# A nanobody against the helical face of an ABM domain

The starting design is a 125-residue nanobody that sits against a largely helical surface of a bacterial ABM domain-containing protein, using its CDR loops and part of its framework. All structures and binding effects described here come from computation, not from measurement.

Target sequence: MTACFAVIFTSTRTEGDNGYAEAAERMDLLVREQPGFLGVESVRGADGVGITVSYWQSEAAILAWRQHPEHRLIQERGRLQWYSAFHTRVCKVEREYRFSL

Starting nanobody: EVQLLESGGGLVQPGGSLRLSCAASGFSSGEDIDSWVRQAPGKGPEWVSGIIISGGPSYYARSVKGRFTISRDNSKNTLYLQMNSLRAEDTAVYYCARSVDDYDGLGNETVKFYRGQGTLVTVSS

Structure prediction before any mutation:
Amino acid sequence: MTACFAVIFTSTRTEGDNGYAEAAERMDLLVREQPGFLGVESVRGADGVGITVSYWQSEAAILAWRQHPEHRLIQERGRLQWYSAFHTRVCKVEREYRFSL
Amino acid sequence: EVQLLESGGGLVQPGGSLRLSCAASGFSSGEDIDSWVRQAPGKGPEWVSGIIISGGPSYYARSVKGRFTISRDNSKNTLYLQMNSLRAEDTAVYYCARSVDDYDGLGNETVKFYRGQGTLVTVSS
Repeated sequence: MTACFAVIFTSTRTEGDNGYAEAAERMDLLVREQPGFLGVESVRGADGVGITVSYWQSEAAILAWRQHPEHRLIQERGRLQWYSAFHTRVCKVEREYRFSL
Repeated sequence: EVQLLESGGGLVQPGGSLRLSCAASGFSSGEDIDSWVRQAPGKGPEWVSGIIISGGPSYYARSVKGRFTISRDNSKNTLYLQMNSLRAEDTAVYYCARSVDDYDGLGNETVKFYRGQGTLVTVSS
């Protein structure tokens, strides 16, 4: 019954770790404490192109996370050091189907 | 017009201190993020530290934490970086940067990024 929203973050990494792995781990811990967080999935290809999809109960929760002081400073560091490009899309999940063995 | 102007760079011995300044004009205040970024010869840019203009925590790269302090004087719209216990590896051109969120009221956000011309810091015996 609860509405579900997805944030799709597509990015291209610059070369080198430059503290990215440590910062990503910290953000993973922090986001799990955020009200309305439902989950996250992430992959990154060998060419540096990554896709992260996070799931949220509401758009208000997404906004609050975007405005979180620690997250904002990490986003700024990403713009300055870790990413050559990125794009964010906010989507509403209208239908869902699951399969597992 | 938006302008960022760094100053305070120079030559300093290892273990010394230096204070960088960045005067900003043409910006609105509040939710913008100020940062210091440095670039050593032959290397990519390295984020050093950041602070939200309206207040809140400051953050530092591991390589400078405990030695550098970021601060602002909001009455002068000026960003500072106090650098202590300087090392040869701190040699770089230091840039101040500001990110400004441009929110369109429909949920879309564009971030405008501004960077100054830089000030050279050389740490050498």

Numbering runs sequentially along each chain, not by an antibody scheme. In CDR1, E31 forms a salt bridge with target R72, and I33 lies against target R72 and E76. In CDR2, I52 and P57 cover target P69, while Y59 meets target E70 and L73. Framework V37 and W47 join F113 of CDR3 around target L80, and framework R62 pairs with target E22. Elsewhere in CDR3, S99, E109 and V111 reach target E76, R66 and R79, respectively.

Each candidate carries substitutions in the nanobody and is compared with the best design so far, from which it is made.

## CDR3, CDR1 and the target's arginines

By the model's reckoning, the E109Q candidate binds about as well as the starting design. Glutamine still rests against target R66, with a hydrogen bond in place of the salt bridge, so the charge seems dispensable here. The nanobody keeps E109.

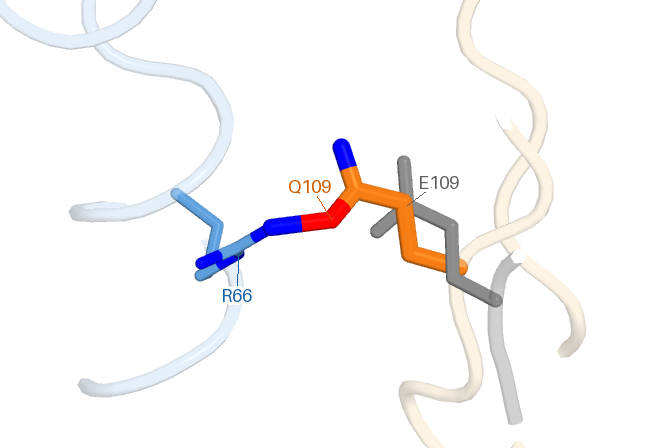
E109Q beside target R66, with the old side chain in gray, the new one in orange and target residues in blue. Dashes in these pictures mark polar contacts in a single prediction; the text counts only contacts that most of the models share.

For D101Y, predicted binding is higher. Aspartate only grazes target R72, whereas tyrosine hydrogen-bonds to target E76 and R79. Its longer reach may explain the gain, as may the removal of a negative charge near that glutamate. Binder P57 also picks up target L73, and binder Y59 engages target R77. Y101 is carried forward.

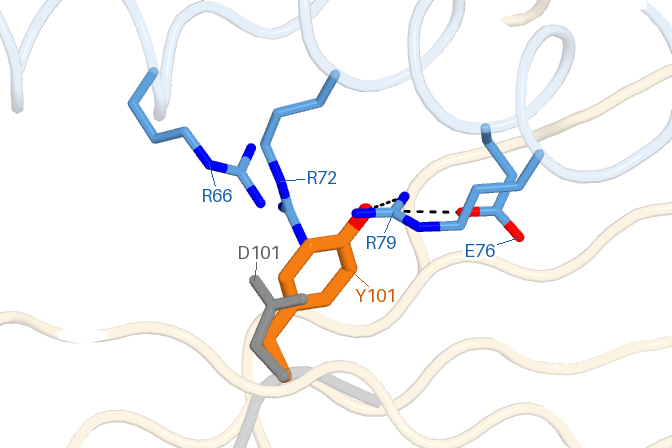
D101Y with target R66, R72, E76 and R79.

As a result of E31D+F113I, computed affinity increases. The shorter acid preserves the salt bridge and backbone hydrogen bond to target R72, and isoleucine touches target R79 as well as L80. Binder A97 now meets target L80, while binder S35 takes over from Y101 in bonding to target E76. A closer fit around the leucine is plausible, but neither substitution is tested alone. Both are kept.

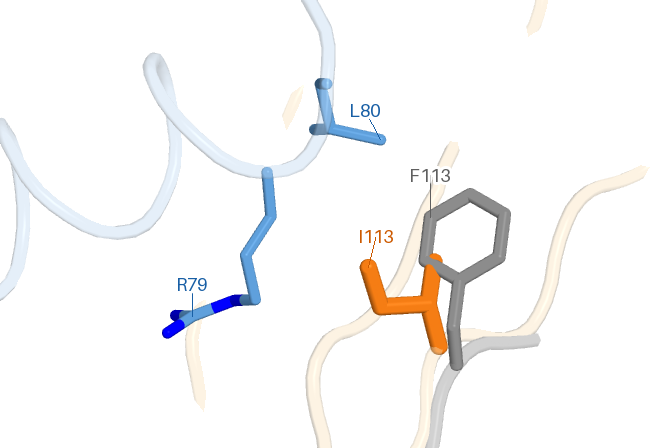
F113I with target R79 and L80.

## CDR2 over target P69 and L73

The predicted affinity of P57I, set against the best design so far, comes out about even. Isoleucine stays on target P69 and lets go of L73, which suggests that the latter contact matters little at this position. Proline stays.

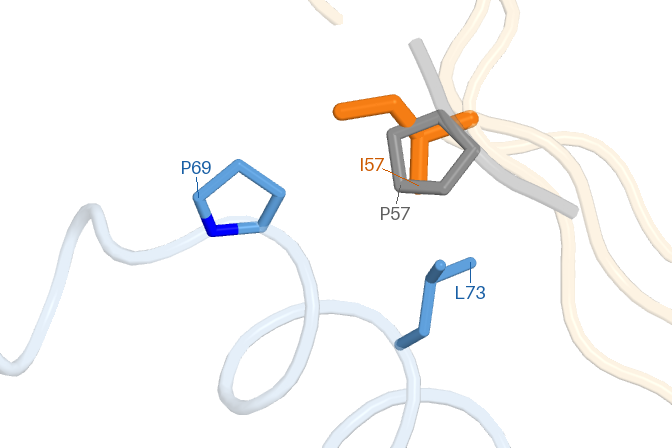
P57I with target P69 and L73.

The I52V+Y103H candidate is expected to bind far less strongly. Valine, a carbon shorter, holds target L73 but no longer reaches P69. Binder P57 also leaves target L73, and binder Y59 loses its hydrogen bond to target R77. Position 103 has no lasting contact with either side chain, so suspicion falls on the valine, though histidine could alter the shape of CDR3. Neither is kept.

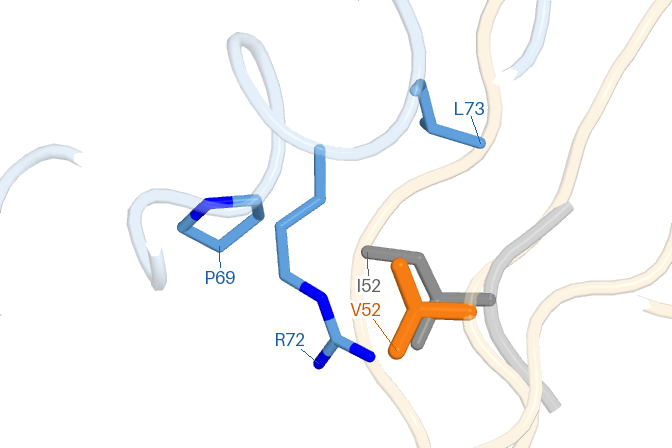
I52V with target P69, R72 and L73.

## Around target R72, R79 and L80

Following D31N+I113R, the modelled complex is much less stable. Asparagine retains the backbone hydrogen bond to target R72 but gives up the salt bridge. Arginine abandons target L80 and brings its positive charge close to target R79, while binder W47 loses its backbone hydrogen bond to target Q81. Trading hydrophobic packing for repulsion is a likely cost, and the pair is dropped.

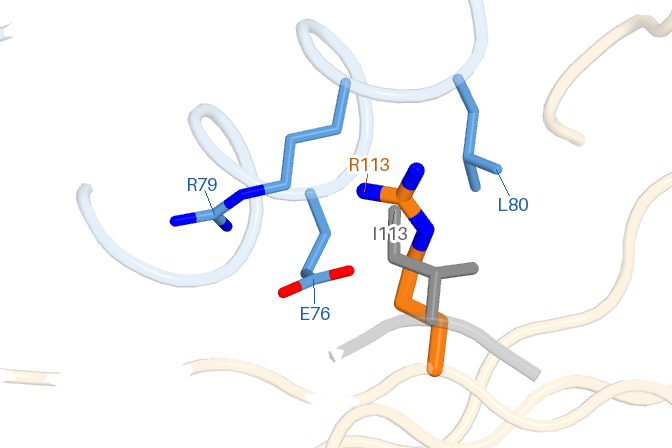
I113R with target E76, R79 and L80.

The model rates D31W+I113L a far weaker binder than the best design so far. Tryptophan likewise keeps only the backbone bond to target R72, and leucine touches target L80 but not R79. Binder Y59 shifts toward target E70, losing its contact with I74 and its hydrogen bond to R77. Either the bulky ring or the altered branching could be responsible, and neither is retained.

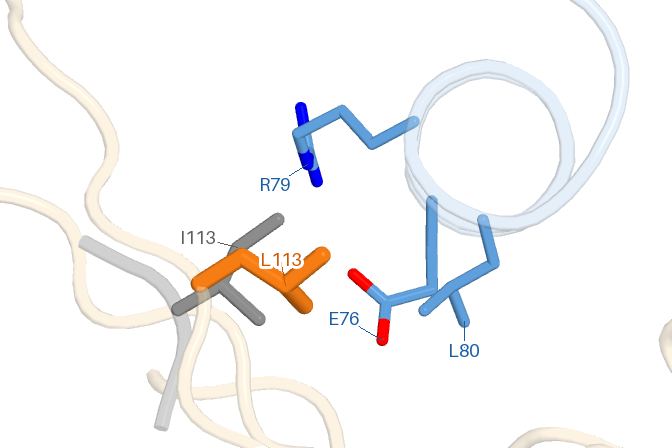
I113L with target E76, R79 and L80.

For Y101L+G107L+I113F, predicted binding is lower. L107 makes contacts that glycine lacks, lying against target L63 with a backbone hydrogen bond to target R66. However, L101 cannot make tyrosine's hydrogen bond to target R79, and F113 touches only target L80. The looser hold on that arginine may outweigh the new contacts, and the candidate is set aside.

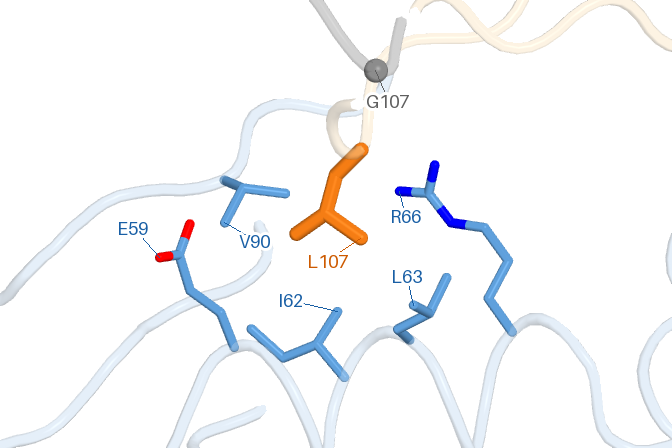
G107L, with the old binder laid onto the new pose, near target E59, I62, L63, R66 and V90.

## The loops along target P69 to E76

With D31N+P57Y+N108E, computed affinity increases. The contacts do not explain why. N31 loses the salt bridge to target R72, Y57 touches target P69 without proline's contact to L73, and position 108 stays clear of the target. Binder Y101 regains its hydrogen bond to target E76 as binder S35 releases it. All three substitutions go forward, and the tolerance of asparagine here points to arginine as the main problem in D31N+I113R.

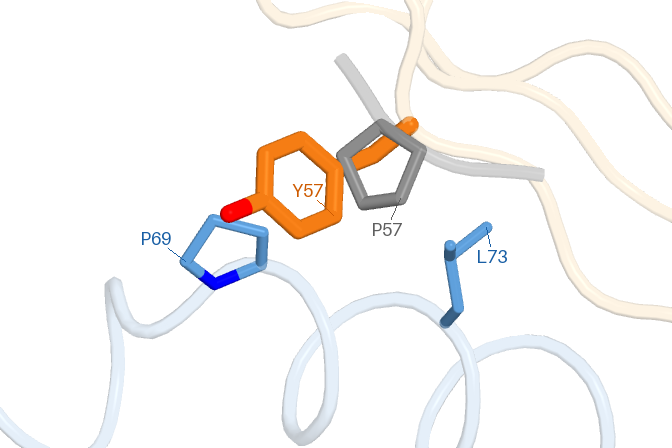
P57Y with target P69 and L73.

The predicted affinity of I52F comes out far behind that of the best design so far. Phenylalanine keeps target P69 and L73 and even adds R72, so lost contacts are not the explanation. The rigid ring may simply fit poorly in a space suited to a branched aliphatic side chain. Isoleucine stays.

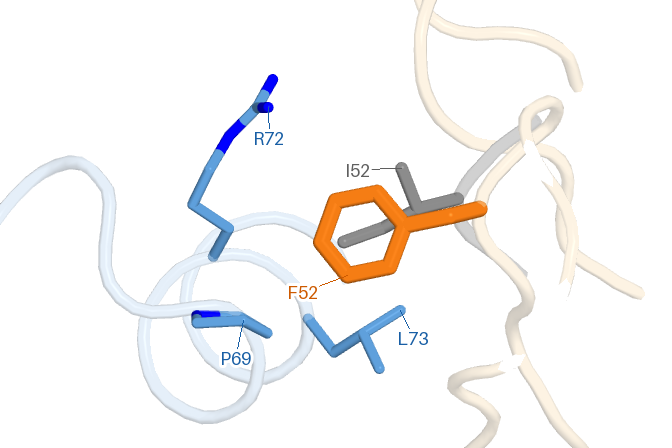
I52F with target P69, R72 and L73.

The N31D+I33A candidate is expected to bind less strongly. Aspartate restores the salt bridge to target R72, but alanine only brushes the surface that isoleucine covers across target R72, L73 and E76. Binder Y101 also loses its bond to target E76. The recovered charge pair apparently cannot pay for the missing packing, so N31 and I33 remain.

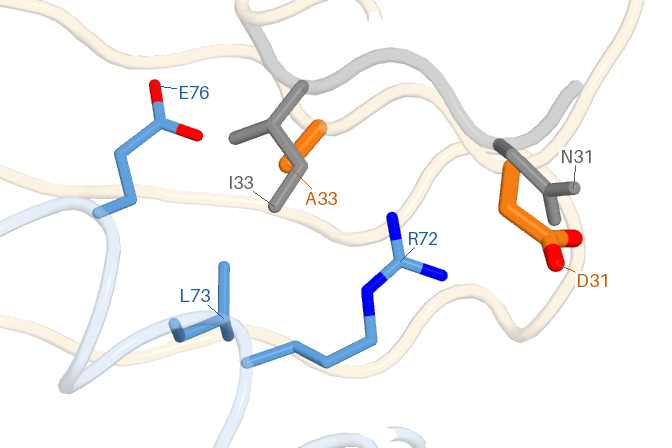
I33A+N31D with target R72, L73 and E76.

## Between target E76 and L80

Following S35R, the modelled complex is much less stable. Serine makes only glancing contact with target E76 and L80, whereas arginine forms a salt bridge with that glutamate. Meanwhile binder V111 comes off target R79, and binder I113 off both R79 and L80. The long side chain seems to wedge this part of the interface open, and serine is retained.

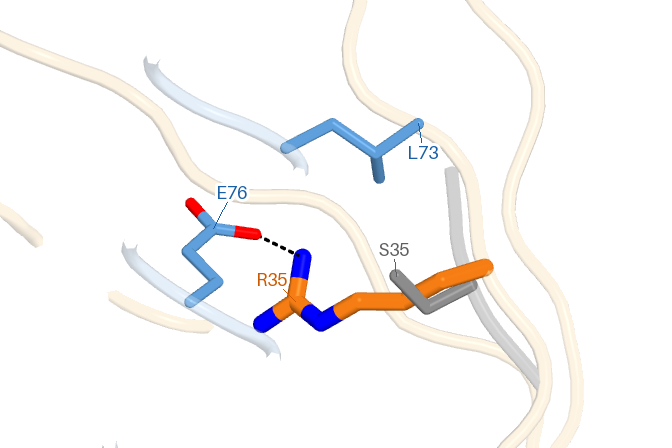
S35R, with the old binder laid onto the new pose, near target L73 and E76.

By the model's reckoning, I33L+S99I+V111L is a far weaker binder. Both leucines touch the same target residues as their predecessors, but I99 replaces serine's hydrogen bond to target E76 with nonpolar contact against E76 and R79. Binder N31, W47 and Y59 also lose their hydrogen bonds to the target. Crowding a carboxylate with hydrocarbon is a plausible cause, though the leucines may contribute. None is kept.

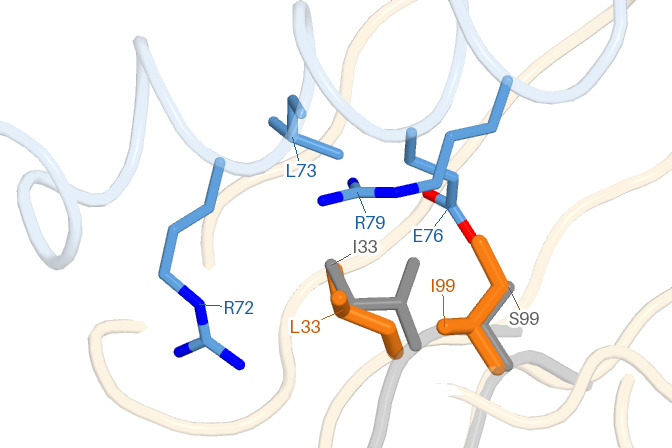
I33L+S99I with target R72, L73, E76 and R79.

## The surface facing target L73

For N31M+I52R+Y59H, predicted binding is much lower. M31 loses hold of target R72, and H59 scarcely reaches target L73, I74 and R77, where tyrosine lies closely. R52 keeps isoleucine's partners and adds a hydrogen bond to the backbone of target P69, but it places a positive charge on an arginine-rich face. New salt bridges from binder D32 and E109 apparently do not compensate, and the candidate is dropped.

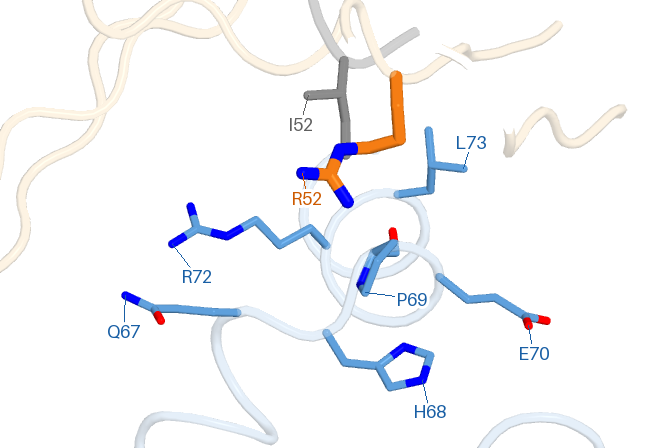
I52R with target Q67, H68, P69, E70, R72 and L73.

As a result of G50N+I52R, computed affinity falls sharply. The model cannot place this nanobody reliably, so its contacts are unknown. Beforehand, binder G50 just skims target L73 and binder I52 rests on it, so larger polar side chains may crowd that leucine. Neither is adopted.

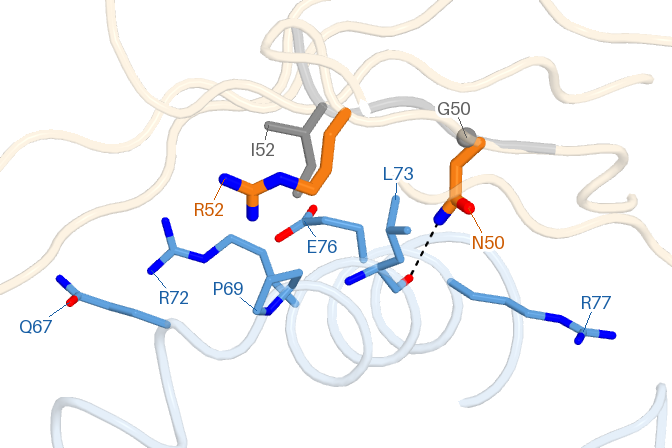
I52R+G50N with target Q67, P69, R72, L73, E76 and R77.

The predicted affinity of G50R+Y57L comes out far behind, and the binding geometry is again uncertain. Leucine replaces the ring that rests on target P69, while arginine adds bulk near target L73. Both candidates that replace binder G50 fare badly, hinting at little room there, although each carries another substitution. G50 and Y57 stay.

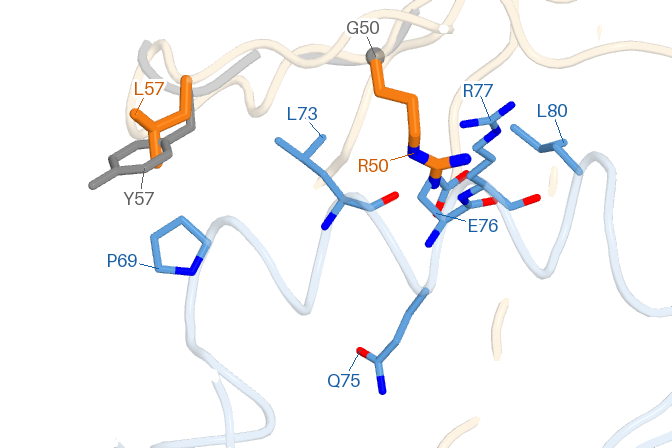
G50R+Y57L, laid onto the earlier design's pose, with target P69, L73, Q75, E76, R77 and L80.

The I33Y+Y57M candidate is expected to bind far less strongly. No dependable structure emerges to show why. Tyrosine may be too large for isoleucine's place against target R72, L73 and E76, and methionine may cover target P69 less well than a ring does. This pair is also discarded.

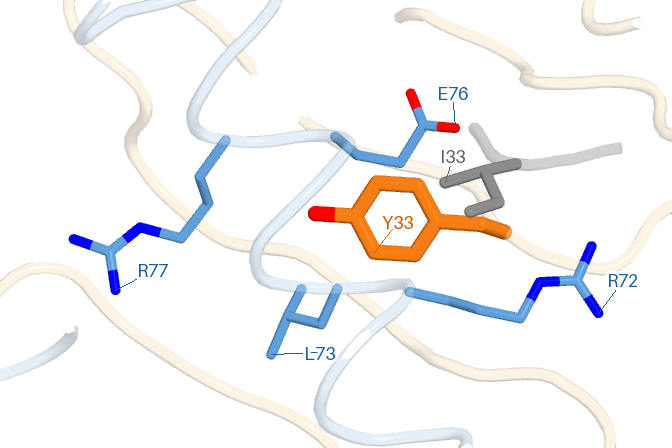
I33Y with target R72, L73, E76 and R77.

## The whole interface

The best design overall is the one reached with D31N+P57Y+N108E. It differs from the start by E31N+P57Y+D101Y+N108E+F113I, is predicted to bind far better, and has a confidently modelled interface.

Final nanobody: EVQLLESGGGLVQPGGSLRLSCAASGFSSGNDIDSWVRQAPGKGPEWVSGIIISGGYSYYARSVKGRFTISRDNSKNTLYLQMNSLRAEDTAVYYCARSVYDYDGLGEETVKIYRGQGTLVTVSS

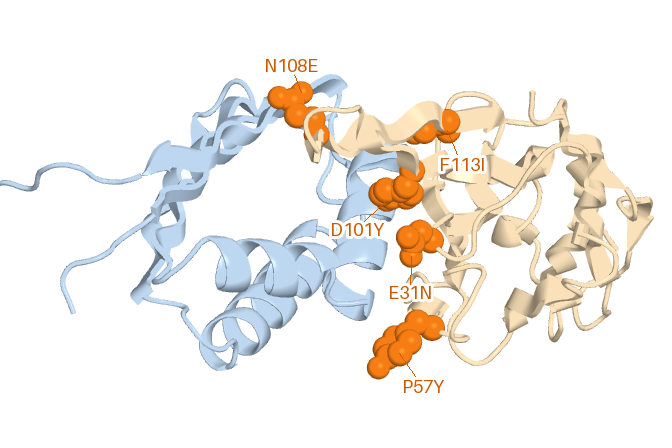
The whole final complex, with the target in pale blue, the binder in pale orange and side chains that differ from the start as orange spheres.

The predictions favor closely fitted hydrophobic side chains along the target's helical stretch from P69 to Q81. Isoleucines at binder positions 33 and 52 cover target L73 and its neighbors, while binder V37, W47, A97 and I113 surround target L80. Tyrosines at binder positions 57 and 59 lie over target P69 and the L73, I74 and R77 patch, respectively. For target E76 and R79, the favored partners are the neutral hydroxyls of binder S99 and Y101. Binder R62 keeps its salt bridge to target E22, but an acid at binder position 31 or 109 appears optional.

The predictions also favor keeping binder positions 35 and 50 small. They argue against resizing isoleucine 33 or 52, putting a positive charge at 113, or removing the hydroxyl at 99 or 101, though much of that evidence comes from combined substitutions. On this surface, a new salt bridge is not expected to make up for lost packing.